# Designing a minibinder for an ArsR family regulator

The target is an ArsR family transcriptional regulator from Alphaproteobacteria.

Target sequence: MDESQVIGALSALSQETRLRMLRYLVKAGPAGAPAGEIGEAVGSSSSRNSFHLNALAQAGLITSQRQSRRIIYRVDFAKVGAMVGYLVQDCCGGNAQVLACCQPGCCDGEGGV

Starting binder: MTKKQYDKFMILVDEVAEIRKKHGPDSDKTFDLIDAKVEKLAKNVFDNDEDTRYDLSFRALNA

This is the structural model for those sequences.
């Protein structure tokens, strides 16, 4: 994932509904979730839900698969991992105070310094 | 999809395109109008459930 792709992914996530959708789908794991389940979780209408999910897909963060009349969305964990890796390389490169806020087990797990 | 469902869906596709042209591709007005048409179509011609409404919205917005 190059810098411009990471910027595109961050831009797609700089919207409350889309951030909540990604969080939900990461929690759902590799199986993903149908569009209706996602919409209920984030409180979005069917057209808004489809618009936001398409924006996340265009940014490369999620994929969609039609199963009959259901649309199943899944996180592309490699792409999300690459985006997070880009952001965290500087932070993980030695700042334990930042890492304590991001990774419970990396620095101490209690959110301290 | 039945022939009747397909014909009605293609009308929805045309209506969505007109709404987006008139009110913009991502305005609240656009989404409210599309949602109303999708709900009516799902209720009257398809299955009246959320999976169907989301599928219709997905197909119409990506047509």
């Amino acid at each position: 994932m190059d810098e411009s792709q990471v910027i595109g992914a961050l831009s797609a996530l700089s919207q409350e509904t889309r951030l909540r959708m990604l969080r939900y789908l990461v929690k759902a794991g590799p199986a993903g979730a149908p569009a209706g389940e996602i919409g209920e979780a984030v409180g979005s209408s069917s057209s808004r839900n489809s618009f936001h999910l398409n924006a996340l897909a265009q940014a490369g963060l999620i994929t969609s698969q039609r199963q009959s009349r259901r649309i199943i969305y899944r996180v592309d964990f490699a792409k999300v991992g690459a985006m997070v890796g880009y952001l965290v390389q500087d932070c993980c490169g030695g700042n334990a105070q930042v890492l304590a806020c991001c990774q419970p087990g990396c620095c101490d797990g209690e959110g301290g310094v | 999809m039945t022939k009747k469902q397909y014909d009605k869906f293609m009308i929805l596709v045309d209506e969505v395109a007109e709404i987006r042209k008139k009110h913009g591709p991502d305005s609240d007005k656009t989404f409210d109008l599309i949602d109303a048409k999708v709900e009516k179509l799902a209720k009257n011609v398809f299955d009246n459930d959320e999976d169907t409404r989301y599928d219709l919205s997905f197909r119409a917005l990506n047509a």

All structures here are computer models, and every effect on binding is predicted from them rather than measured.

## Around the target's arginines and S47

What happens if the binder takes D28I and R59E, given that D28 forms a salt bridge and a backbone hydrogen bond with target R48, while R59 sits near the like charge of target R66? The mutant ranks far worse than the starting design, our baseline, and cannot be placed reliably on the target. Losing the R48 bridge may outweigh any relief of repulsion, though the two effects cannot be separated.

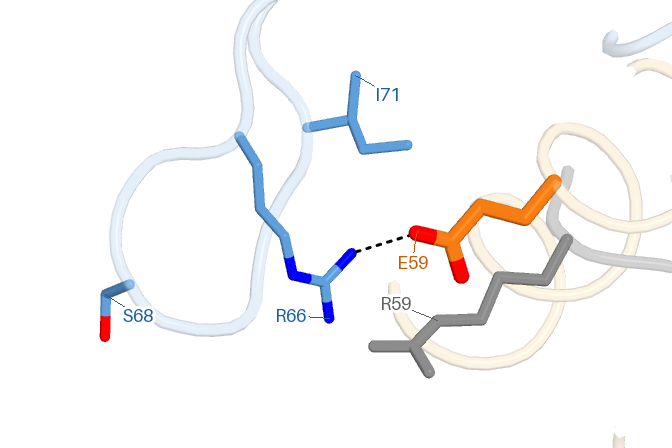
Binder R59E near target R66, S68 and I71, with the old side chain gray, the new one orange and target residues blue. Each close-up shows one of several predicted models, with close polar atoms joined by dashes; the text counts only contacts that most of the models share.

Binder V38 grazes target S46, and binder L61 rests against target S47, so what do V38S and L61F do? They score far below the baseline, leaving the binding geometry uncertain. Serine may weaken the binder's second helix, or the ring may crowd S47.

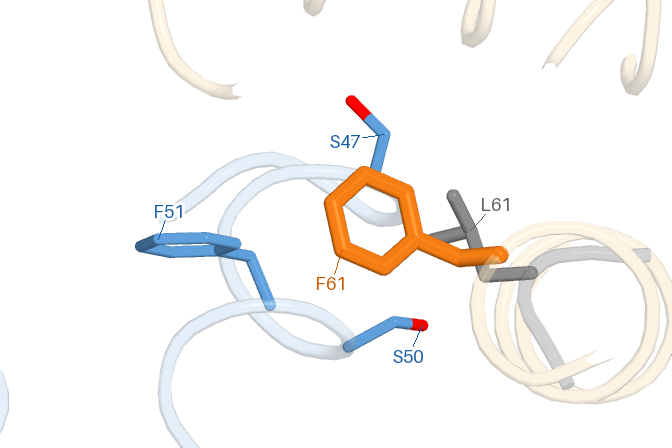
Binder L61F beside target S47, S50 and F51.

How about F31Q with D47E, where F31 lies against target S47, R48 and F51, hydrogen bonding to S47 through its backbone, and D47 pairs with target R69 from a loop? The calculation strongly disfavors this mutant and settles on no convincing complex. Since D47E keeps its charge, the lost aromatic surface is the likelier cause.

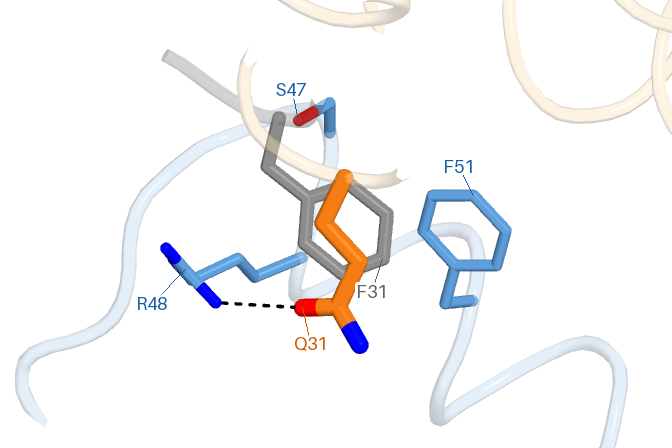
Binder F31Q beside target S47, R48 and F51.

What if D47E, again altering the partner of target R69, comes with F58Y in the third helix, where F58 touches target I71 and its backbone hydrogen bonds to target S50? This mutant ranks better and becomes the baseline. Binder E47 leans on R69 without the salt bridge, and Y58 keeps the I71 contact without the hydrogen bond. These contacts do not explain the gain, but D47E is evidently tolerable, which adds to the suspicion on F31Q.

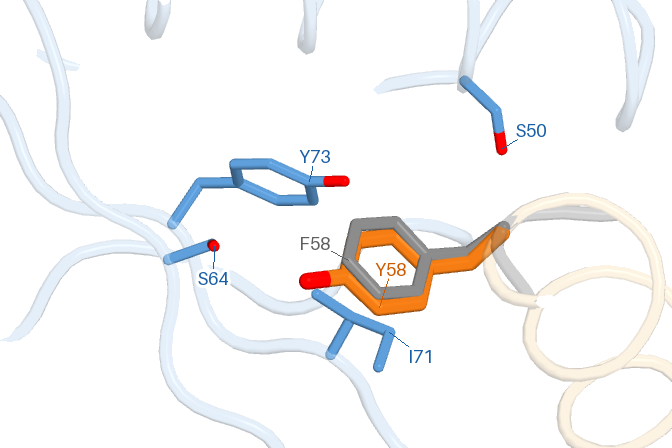
Binder F58Y among target S50, S64, I71 and Y73.

## The second helix and the target's serines

Binder D35 hydrogen bonds to target S45, S46 and S47, including the S47 backbone, and forms a salt bridge with target R48. What follows from D35Y together with V38S, at the edge of target S46? Predicted binding is far worse, with no dependable arrangement of the chains. A small carboxylate suits the start of a helix, where backbone NH groups lack partners, and tyrosine probably cannot fill that role.

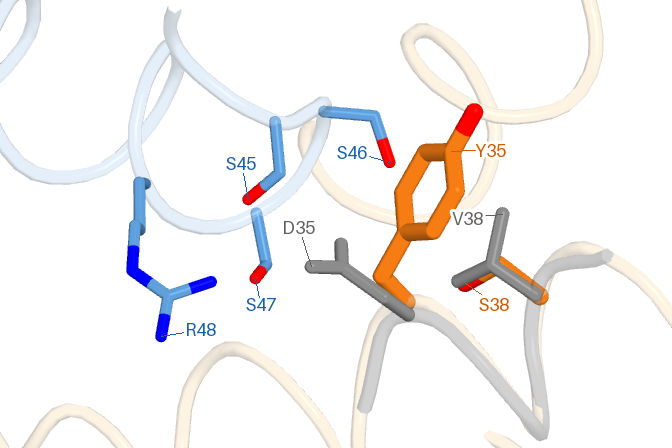
Binder D35Y and V38S, overlaid on the earlier pose, with target S45, S46, S47 and R48.

And how does a small polar residue fare in that network, if D35S accompanies E50Q, whose glutamate only brushes target G36? The pair scores far below the baseline, and its placement is uncertain. Serine can hydrogen bond, but it lacks aspartate's charge and reach, which plausibly matter here.

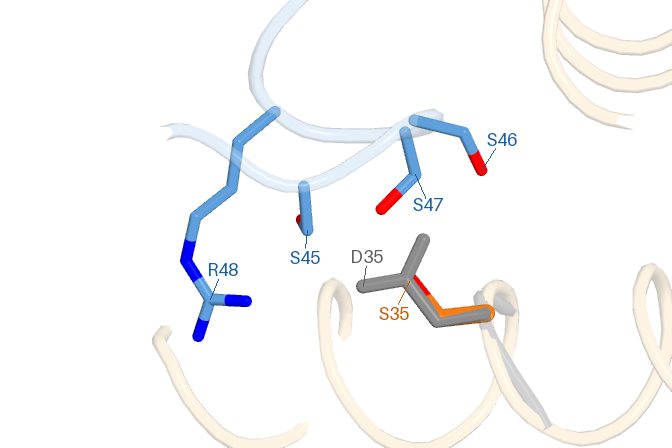
Binder D35S facing target S45, S46, S47 and R48.

What about exchanging hydrophobic residues through F31L and L61I, when F31 covers target S47, R48 and F51, and L61 now meets target S47 and S50? The mutant ranks far worse and yields no trustworthy contacts. Shape may matter at either site: leucine has no flat face, and isoleucine branches close to the helix backbone.

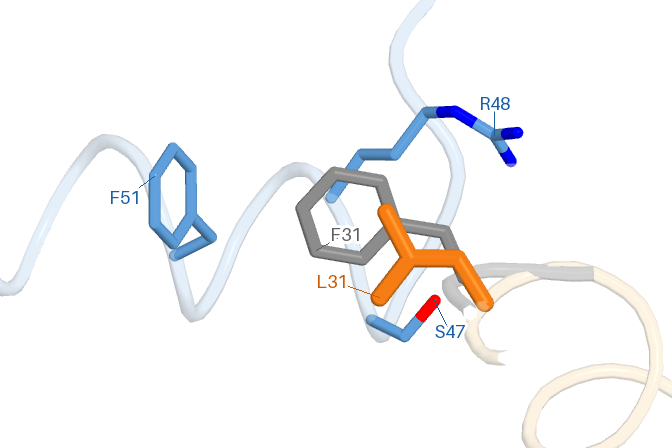
Binder F31L with target S47, R48 and F51.

Suppose F31Y keeps a ring at that same patch, while D49N neutralizes a loop residue paired with target R69: which way does the prediction go? It falls far below the baseline, with no well-defined complex. The added hydroxyl may fit poorly, but the lost charge could also be responsible.

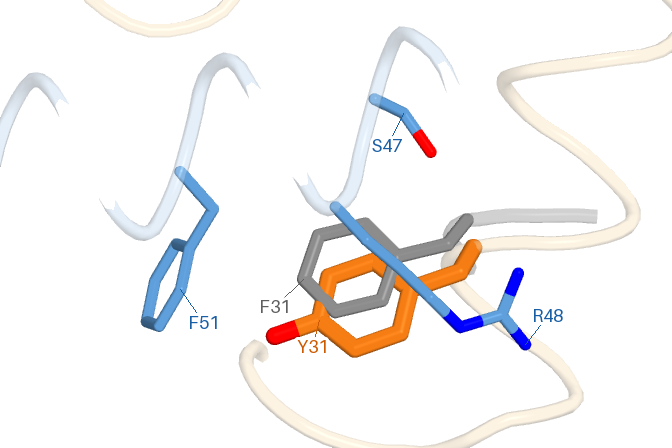
Binder F31Y next to target S47, R48 and F51.

What do we expect from F31R at that patch, plus D55V, which replaces an aspartate that bridges to target R66 and touches target R69? The calculation heavily disfavors them and cannot position the binder with confidence. Arginine would bring positive charge beside target R48 while valine removes an acid, so both may work against this basic surface.

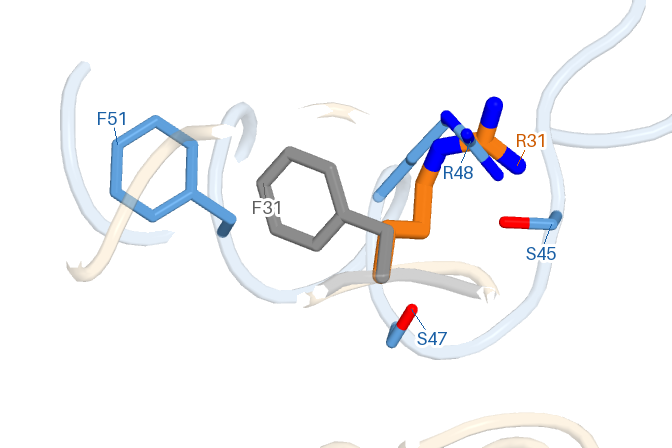
Binder F31R, superimposed on the earlier pose, with target S45, S47, R48 and F51.

## The third helix and its neighbors

Binder E50 and R53 make only glancing contact with target G36 and S46, respectively, so what comes of E50A and R53K? This mutant is predicted to bind better, and both mutations join the baseline. A50 settles against target G36 and E40, while K53 stays marginal. Binder D51 gains a hydrogen bond to the G36 backbone, binder Y54 trades target G36 and S46 for S50 and L53, and binder R59 is no longer close to target R66. Removing a long acid near target E40 may let the helix seat better, though neither mutation is tested alone.

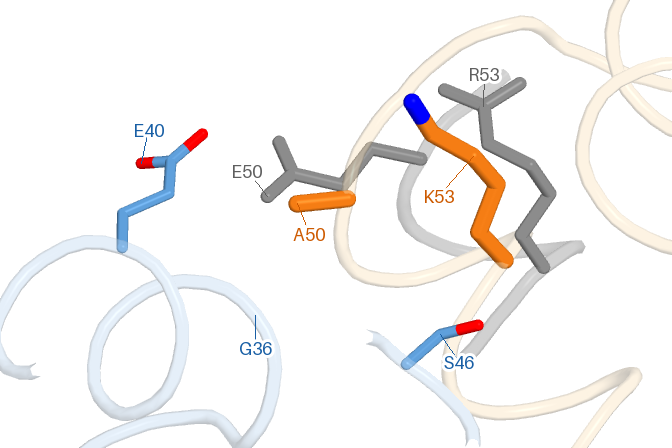
Binder E50A and R53K with target G36, E40 and S46.

How does the design respond to D32P, replacing a salt-bridge partner of target R48, and Y58F, restoring the original ring against target I71? It ranks far worse. F58 regains its backbone hydrogen bond to target S50, but P32 scarcely reaches R48, which also loses its backbone hydrogen bond with binder D28 and its salt bridge with binder D35. Proline probably distorts the second helix, disturbing the neighboring acids.

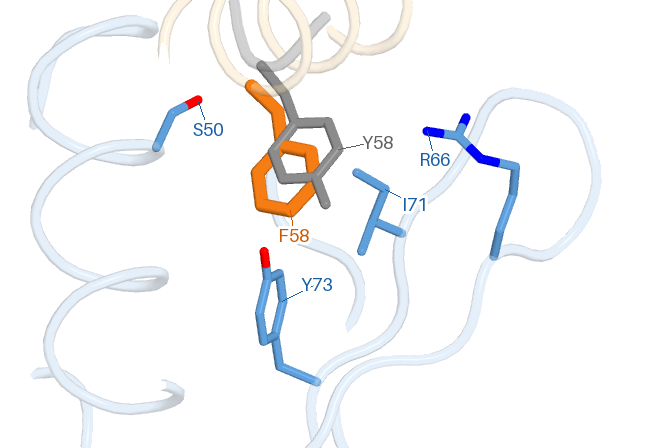
Binder Y58F among target S50, R66, I71 and Y73.

What if asparagine replaces both a loop residue touching target F51 and the ring touching target I71, giving D26N and Y58N? The calculation favors the pair, making it the new baseline. N26 keeps the F51 contact, while N58 leaves I71 to nestle against target S50 and hydrogen bond with target S50 and N54. Binder R59 is again near target R66. The new polar bonds plausibly outweigh the lost ring, although D26N may contribute.

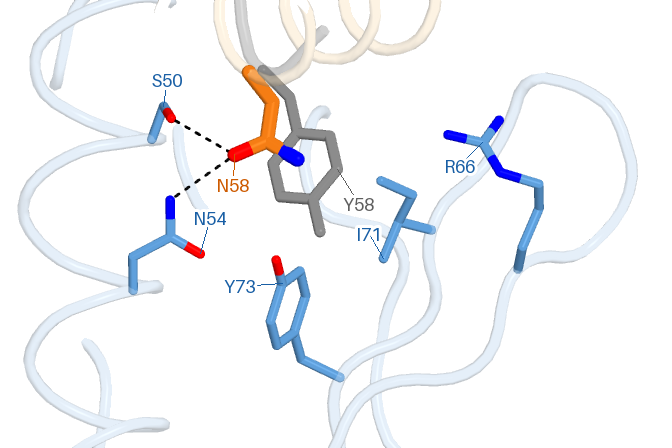
Binder Y58N with target S50, N54, R66, I71 and Y73.

## Along the target helix from S46 to N54

Where does F31L with D35E land, changing the ring over target S47, R48 and F51 and lengthening the acid that engages target S45 through R48? Far below the baseline. L31 keeps S47 and R48 but misses F51, and E35 still hydrogen bonds to S46 and S47 but loses the S45 hydrogen bond and the R48 bridge. Binder D28 loses its backbone bond to R48 and binder N58 its close fit against target S50, although binder K53 gains a backbone bond to target S46. Both replacements probably have the wrong geometry despite similar chemistry.

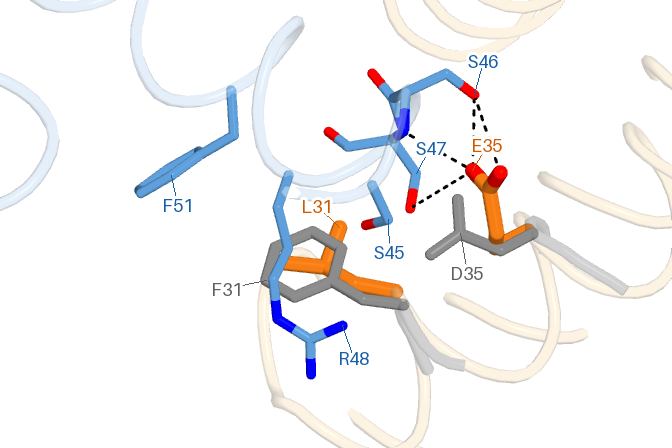
Binder D35E and F31L with target S45, S46, S47, R48 and F51.

And if the same F31L comes with D55Y, replacing the acid paired with target R66? The mutant ranks worse. Again L31 misses target F51, while Y55 lies against target R69 with no bridge to R66. Binder N58 also loses its packing with target S50 and its bond to target N54. Every mutant containing F31L has scored below its baseline, suggesting that the ring contact matters.

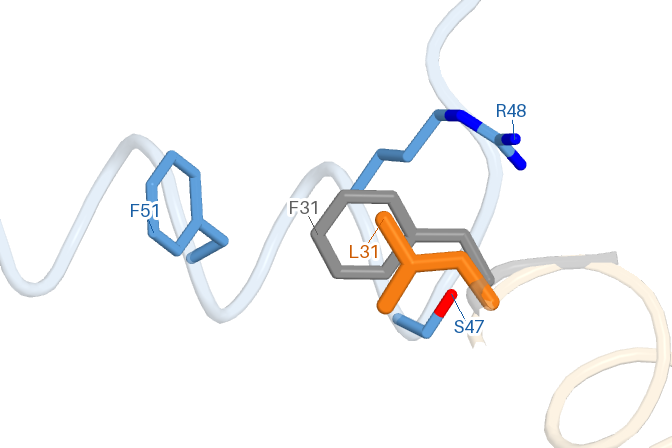
Binder F31L alongside target S47, R48 and F51.

Binder S57 hydrogen bonds to target S46 and touches S47, while binder N58 bonds to target S50 and N54, so what is the effect of S57H and N58L? Binding is predicted to be far worse. H57 touches only S47, L58 turns to target I71, and those hydrogen bonds vanish, as does the contact between binder L61 and S47. This polar stretch seems to prefer compact hydrogen-bonding partners.

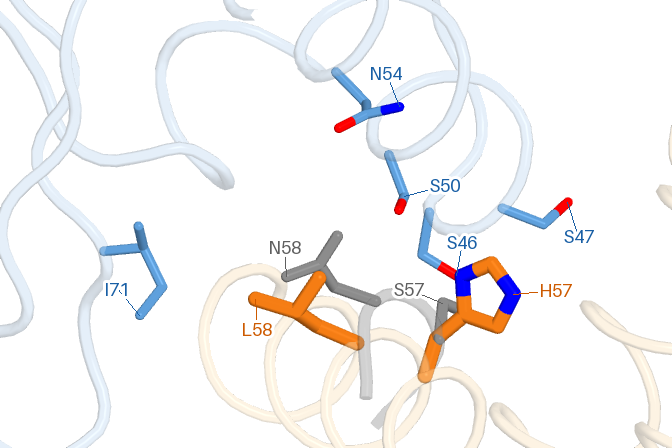
Binder N58L and S57H with target S46, S47, S50, N54 and I71.

What of K8A and Y54F, where K8 in the first helix has no lasting target contact, and Y54 sits among target A35, N49, S50, L53, I71 and Y73, hydrogen bonding to Y73? The mutant scores about level with the baseline and is not carried forward. F54 keeps the same neighbors without the hydrogen bond, suggesting that the ring matters more than its hydroxyl.

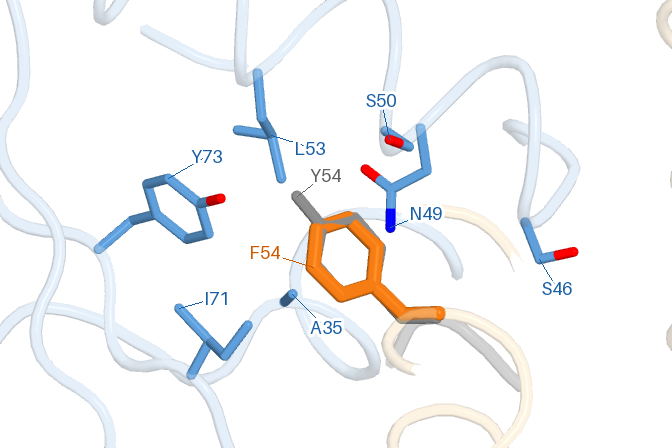
Binder Y54F among target A35, N49, S50, L53, I71 and Y73.

## The whole interface

The best design carries D26N, D47E, E50A, R53K and F58N, the last reached by way of tyrosine. It ranks far better than the start, and its interface is modelled with confidence.

Final binder: MTKKQYDKFMILVDEVAEIRKKHGPNSDKTFDLIDAKVEKLAKNVFENDADTKYDLSNRALNA

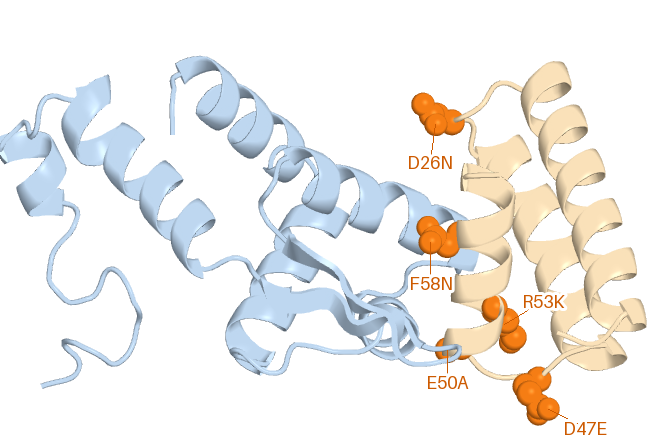
The final complex, with the target pale blue, the binder pale orange and side chains that differ from the start as orange spheres.

The predictions favor a second helix that surrounds target R48 with acids at binder positions 28, 32 and 35. Aspartate at 35 also engages target S45 to S47, and phenylalanine at 31 reaches target F51.

On the binder's third helix, they favor a small residue at 50 against target G36 and E40, an aromatic ring at 54, an acid at 55 for target R66, and compact polar residues at 57 and 58 for target S46, S50 and N54. Leucine at 61 is best kept beside target S47.

Because the mutations come in pairs, these preferences remain inferences. Within that limit, the calculations argue against replacing binder F31 or D35 even with close relatives, putting proline in the second helix, removing the acids that face target R48 and R66, or crowding positions 57 and 58 with bulky side chains.